# A nanobody against a bacterial addiction module antitoxin

The target is a bacterial addiction module antitoxin: MPYDLRVDRQVIKDVGHLDPKIFRQVVTRILELGQNPRPHDSEELKAYRDPKVPGRKGFRADQGEYRVLYTVDEARKVVIVFRVAHRHEVYRVT

The starting nanobody, numbered sequentially along its chain: QVQLVETGGGLVQPGGSLRLSCTASGFSFDFGILTWYRQAPGKQRELVAVIYSGGDVSNYTDSVRGRFTISRDNTKNMVYLQMNSLKPEDTAVYYCNVGSSRSWGQGTQVTVSS

Structure prediction before any mutation:
């Protein structure tokens, strides 16, 4: 079930400084989420609090040491990628 | 929804140049990521270049770095790929994509041969 893929402007900032190989890998991973938003290695973000829609669940999909953070709107078939972060970074609500 | 039209391909000699253009049409163009892919005969489609719609950040697969330049003109909904110093290995059908689009255009053939 393909989804409409949206990428938040913050993601542009998040990936703009990545090493070129990692950048390519992360971008490819992001595009794949539009085809399958729940790959078997995706994981729900239990502490995630959506600022726009209370109760909306967040997810992550890993690419090497980086995490692609996203939400899924099943009713509209939309995937929204809102952050890319190194696994050791603090993300959301800084 | 999104329709993609690639143009500018052709037959060139090694060392030559081509400029590819991609017109994206549809109602929601602001996807944040604009891309070029290519597919050589018998190979899977591969990412060639990316650029962000909101900035000057671009990147390339290693085999084209320094030879290819991706660019965009958001006022015209156009994405470009300037290809210099072309090699026979660059022979492929080239496709653009605009972030969330699952649709592909027909592509534009680039053939580099003597």
């Amino acid at each position: 079930m393909p989804y409409d893929l949206r990428v938040d402007r913050q993601v542009i900032k998040d990936v703009g400084h990545l090493d070129p190989k990692i950048f390519r890998q992360v971008v490819t991973r992001i595009l794949e989420l539009g085809q399958n938003p729940r790959p078997h290695d995706s994981e729900e973000l239990k502490a995630y609090r959506d600022p726009k829609v209370p109760g909306r669940k967040g997810f992550r999909a890993d690419q090497g040491e980086y995490r692609v953070l996203y939400t899924v709107d099943e009713a509209r078939k939309v995937v929204i990628v809102f952050r890319v972060a190194h696994r050791h970074e603090v993300y959301r609500v800084t | 929804q999104v329709q993609l039209v690639e143009t500018g391909g052709g037959l060139v000699q090694p060392g030559g140049s081509l400029r590819l253009s991609c017109t994206a049409s549809g109602f929601s163009f602001d996807f944040g990521i604009l891309t070029w892919y290519r597919q050589a005969p018998g190979k899977q489609r591969e990412l060639v270049a990316v650029i962000y719609s909101g900035g000057d950040v671009s990147n390339y697969t290693d085999s084209v770095r320094g030879r290819f330049t991706i660019s965009r003109d958001n006022t015209k909904n156009m994405v470009y790929l300037q290809m210099n110093s072309l090699k026979p290995e660059d022979t492929a059908v080239y496709y653009c994509n605009v972030g969330s689009s699952r649709s592909w255009g027909q592509g534009t053939q680039v053939t580099v041969s003597s």

All structures and binding effects here are computed predictions, not measurements.

## CDR3 and the target's N-terminal strand

Round 1 is S100R, and predicted affinity goes down. In the starting binder's CDR3, S100 rests against the target's L5. With arginine, the model finds no reliable binding pose, perhaps because a long, charged side chain fits poorly where a small one sat.

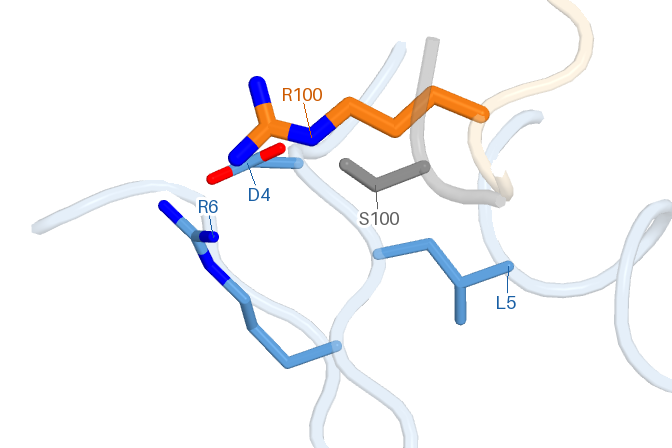
S100R overlaid on the earlier pose near target D4, L5 and R6, with the old side chain gray, the new one orange and target residues blue. Each close-up shows one of several predicted models, with close polar atoms joined by dashes; some don't hold up in repeat predictions, and the text doesn't count them.

Round 2 tries G99V, and the binder's predicted association is disfavored relative to the running best, still the starting design. G99 only grazes the target's L31, and the valine variant has no convincing pose. Glycine allows backbone shapes that valine resists, which may matter here.

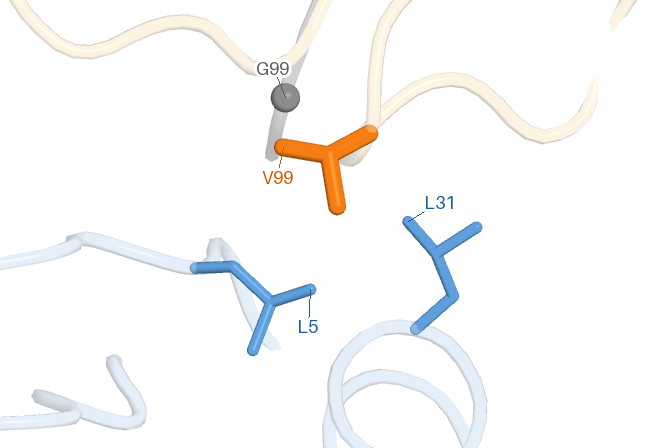
G99V with target L5 and L31.

## Position 59 and the CDR1 loop

Round 3 brings N59M, which computes as weaker binding. The binder's N59, in CDR2, leans on F23 in a target helix. Methionine might seem a natural partner for an aromatic ring, but the pose becomes uncertain. The asparagine's shorter reach or polar amide may be useful.

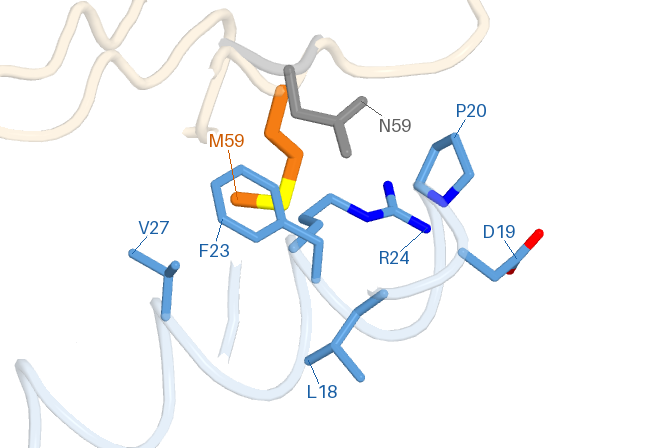
N59M overlaid on the earlier pose, near target P20, F23, R24 and V27.

In round 4, D30N+N59D+R102S lowers predicted affinity. The binder's D30 has no lasting target contact, while N59 meets the target's F23 and R102 its Q35. The mutations put a charge beside that ring and shorten the side chain facing Q35. No dependable pose emerges, and the blame cannot be divided.

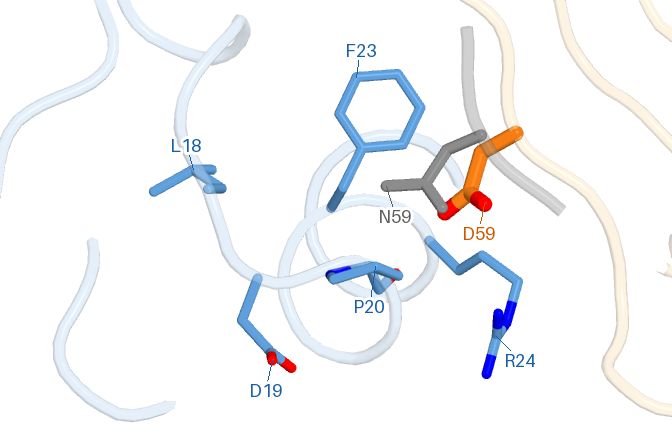
N59D with target P20, F23 and R24.

Round 5 tests S28R+F31L+S58D, and modelled engagement with the target fades. Of these binder residues, only F31 makes even light contact, brushing target L5, R6 and V7. The variant has no settled pose, so losing the ring cannot be separated from adding the charges.

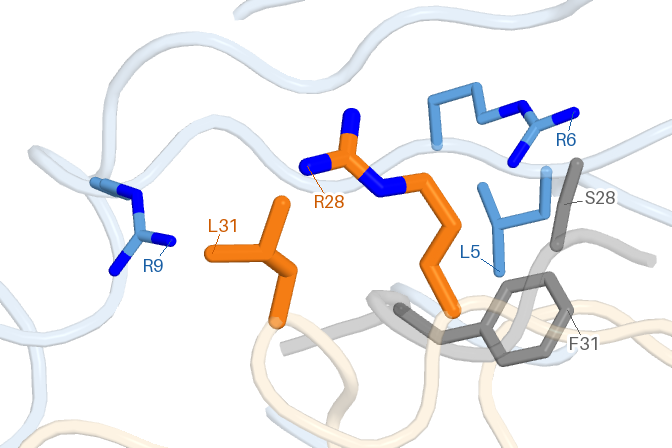
F31L and S28R overlaid on the earlier pose, near target L5, R6 and R9.

Round 6 is D30W+F31M+G32E, and predicted affinity drops. The binder's D30 and G32 have no stable target contacts, and F31 skims the target strand. Adding bulk, removing that ring and replacing a glycine could reshape CDR1, though without a trustworthy pose this remains a guess.

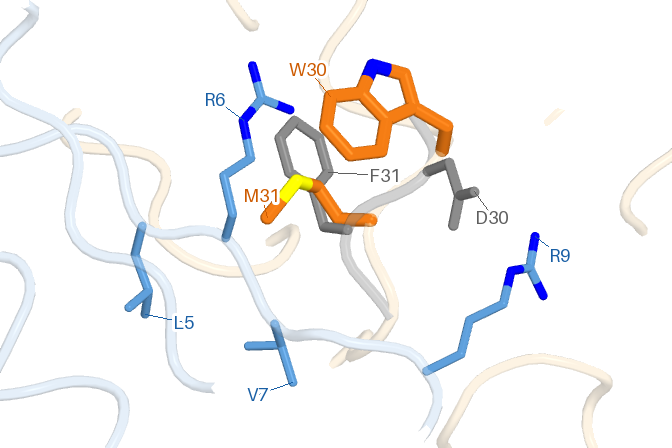
D30W and F31M overlaid on the earlier pose, near target L5, R6, V7 and R9.

## The hydrophobic patch and its edges

Round 7 tries Y52F, and the binder's predicted association is strongly favored over the running best. In CDR2, Y52 only grazes the target's I12, whereas F52 nestles among target V7, I12, V15, F23 and V27. The sole chemical difference is a hydroxyl. Burying one without a hydrogen-bond partner is costly, so removing it probably lets the ring settle into this greasy patch.

The whole pose shifts too. The binder's F31 gains a backbone-to-backbone hydrogen bond with target V7, and its T35 and framework L47 now meet target L31. In exchange, binder L47 leaves target R24, V50 leaves F23, and R102 leaves Q35. Y52F becomes the running best.

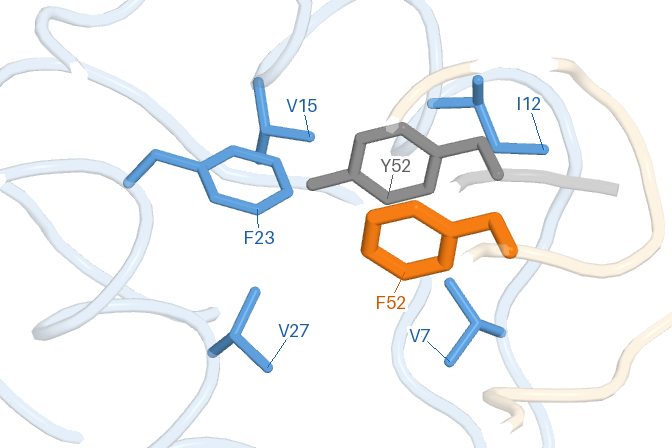
Y52F with target V7, I12, V15, F23 and V27.

Round 8 brings S28A, and computed binding is about the same. Neither serine nor alanine at this CDR1 position keeps in contact with the target, so the hydroxyl seems to matter little. The mutation is not kept.

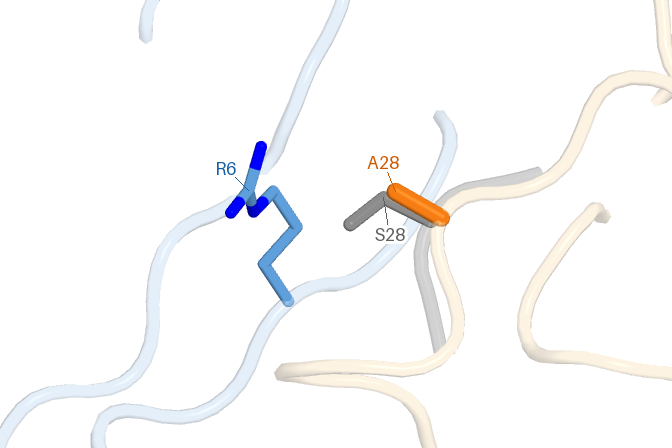
S28A with target R6.

In round 9, G55L+S58P+S100Q sharply decreases predicted affinity. The binder's G55 and S58 lightly touch target I12 and F23, respectively, and S100 hydrogen-bonds to target D4. The variant cannot be placed reliably. Leucine and proline may distort CDR2, or glutamine may be too long to reproduce serine's bond.

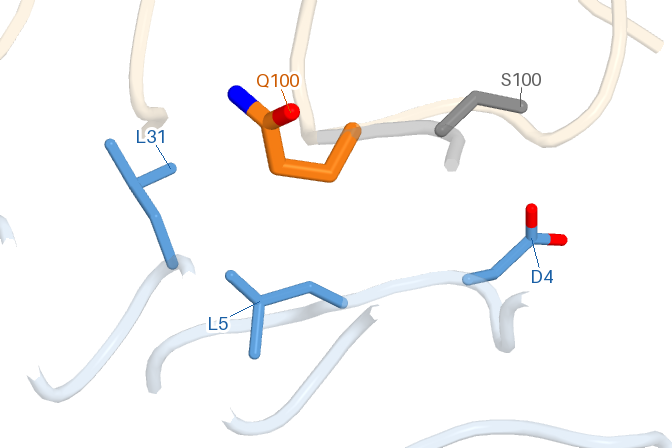
S100Q with target D4, L5 and L31.

Round 10 tests V50I+N59F+S101N, and modelled engagement falls steeply. The binder's I50 meets target V27 just as valine did. F59 lies against target F23 and R24 but lacks asparagine's hydrogen bond to the P20 backbone. In CDR3, S101 touches target P2 and hydrogen-bonds to Q35 and the backbones of Y3 and G34, and N101 keeps none of this.

The pose moves, giving binder S100 new contacts with target Y3 and G34 and returning R102 to Q35. However, binder T35 and L47 leave target L31, and D62 loses its salt bridge with target R24. The extra hydrophobic bulk apparently fails to repay these losses.

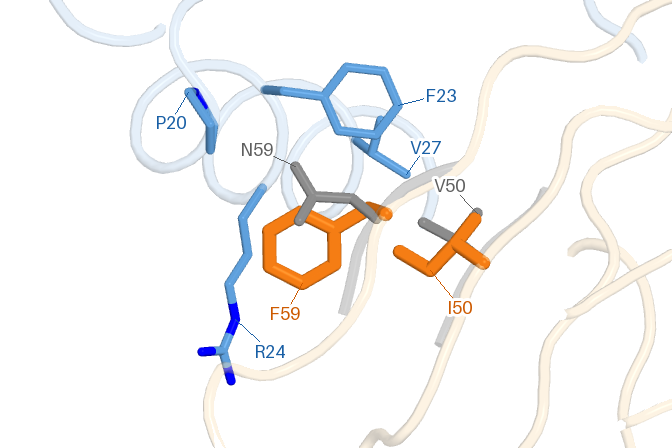
N59F and V50I with target P20, F23, R24 and V27.

Round 11 is T35W, and predicted affinity goes far down. The binder's threonine and its tryptophan replacement both sit against target L31, so the contacts do not explain the drop. The large ring may simply be hard to accommodate.

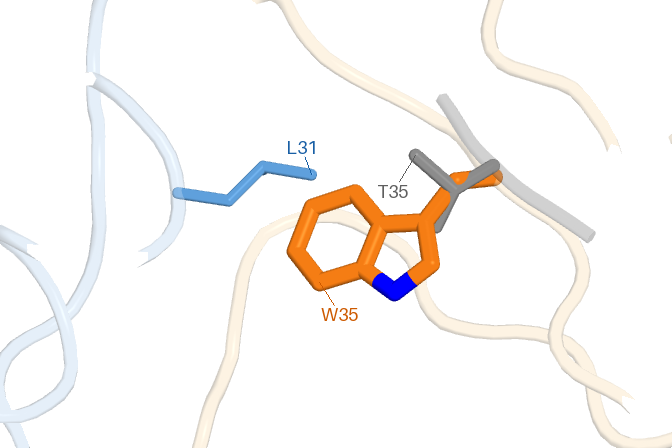
T35W with target L31.

Round 12 tries G32P+G55A+S58T, and the binder's predicted association is disfavored relative to the running best. Binder positions 55 and 58 keep their faint contacts, P32 newly reaches target V7, and V50 regains target F23. But neighboring binder F31 loses its backbone bond with V7, and T35 and L47 lose target L31. Proline's rigidity could be responsible, though it is not tested alone.

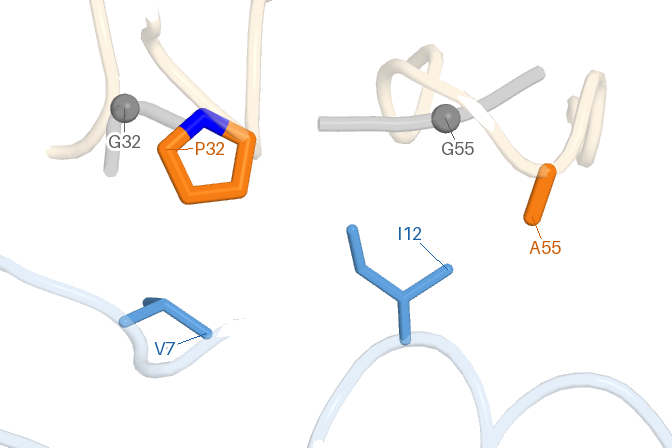
G32P and G55A with target V7 and I12.

## CDR2 and the end of a target helix

Round 13 brings V57S, which computes as weaker binding. The binder's V57 fits against target I12, G16 and F23, while serine only skims I12 and G16. Binder S101 also loses touch with target P2. Serine probably has too little reach and nonpolar surface for this spot.

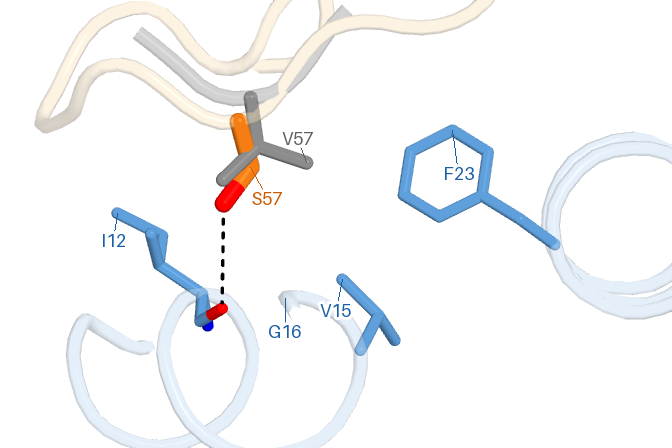
V57S with target I12, V15, G16 and F23.

In round 14, S53G+V57R+S58T increases predicted affinity. Binder position 53 still has no regular target contact, and position 58 still just brushes target F23. R57 gives up valine's contact with target I12, keeps F23, and hydrogen-bonds to the backbones of V15, G16 and L18. The binder's N59 also gains contact with target R24.

The end of a helix exposes carbonyl oxygens, which suit arginine's positively charged hydrogen-bond donors. That makes R57 the likeliest contributor, although no variant isolates it. All three mutations join Y52F in the new running best.

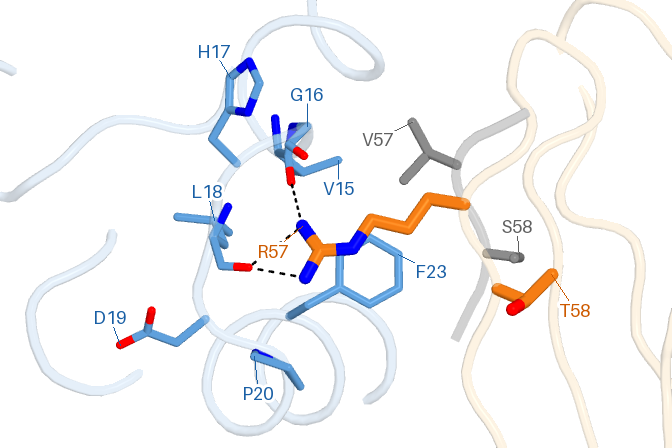
V57R and S58T with target V15, G16, L18 and F23.

## Polar contacts in CDR3 and CDR2

Round 15 tests G32A+T58A+S100G, and modelled engagement weakens. The binder's alanines change little about its contacts. G100, however, has no hydroxyl to bond with target D4 and only brushes the nearby residues, while binder S101 loses its hold on target P2 and the Y3 backbone. A looser CDR3 is a plausible cause.

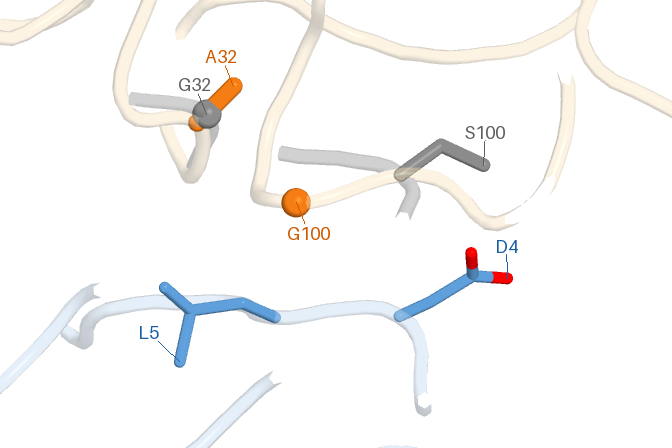
S100G and G32A with target D4 and L5.

Round 16 is F52W+R57K+S101K, and predicted affinity plunges. These replace the binder's ring in the hydrophobic patch, its arginine at the helix end, and its serine bonded to target Y3 and Q35. No credible pose remains. Tryptophan may be too large, lysine cannot match arginine's spread of hydrogen bonds, and K101 may crowd its site, but their effects cannot be separated.

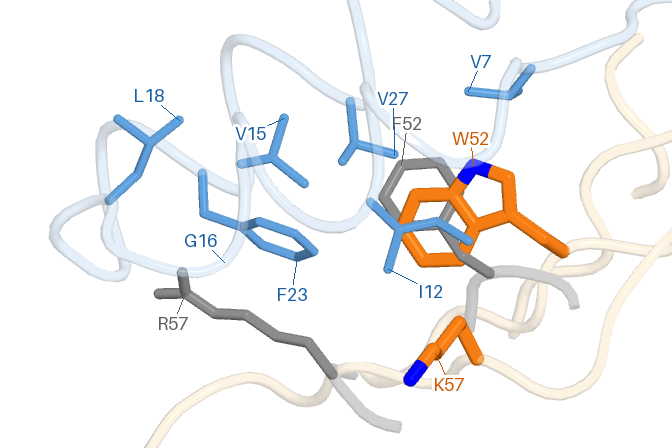
F52W and R57K with target V7, I12, V15, G16, L18, F23 and V27.

## What this target wants

The best design overall comes from round 14 and carries Y52F+S53G+V57R+S58T. It has a confidently modelled interface and is predicted to bind far better than the start.

Its sequence: QVQLVETGGGLVQPGGSLRLSCTASGFSFDFGILTWYRQAPGKQRELVAVIFGGGDRTNYTDSVRGRFTISRDNTKNMVYLQMNSLKPEDTAVYYCNVGSSRSWGQGTQVTVSS

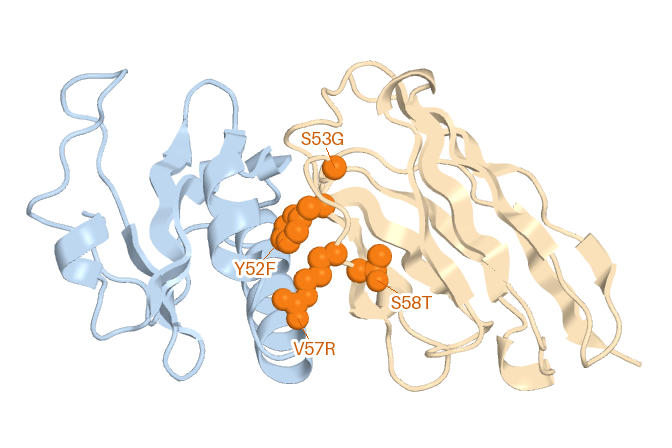
The final complex, with the target pale blue, the binder pale orange and side chains that differ from the start as orange spheres.

Above all, the predictions favor phenylalanine at binder position 52, in the patch formed by target V7, I12, V15, F23 and V27. Modestly sized binder residues surround it, with I33, T35 and L47 on target L31 and V50 on V27. At position 57, the favored design has an arginine that lies on target F23 and reaches the backbone at the helix end, while binder N59 meets F23 and R24.

Along the target's N-terminal strand, the predictions favor backbone pairing, binder F31 with V7 and G99 with L5, and small hydrogen-bonding serines at 100 and 101. The binder's R102 adds a salt bridge to target D4.

They disfavor a hydroxyl on the ring at binder position 52, tryptophan at 35, serine at 57, methionine at 59, and, at least in the starting design, valine at 99 or arginine at 100. Replacing F31, G32 or S101 also fares poorly, though only combinations test this. Extra bulk is no shortcut here: the largest predicted gain comes from removing a single hydroxyl.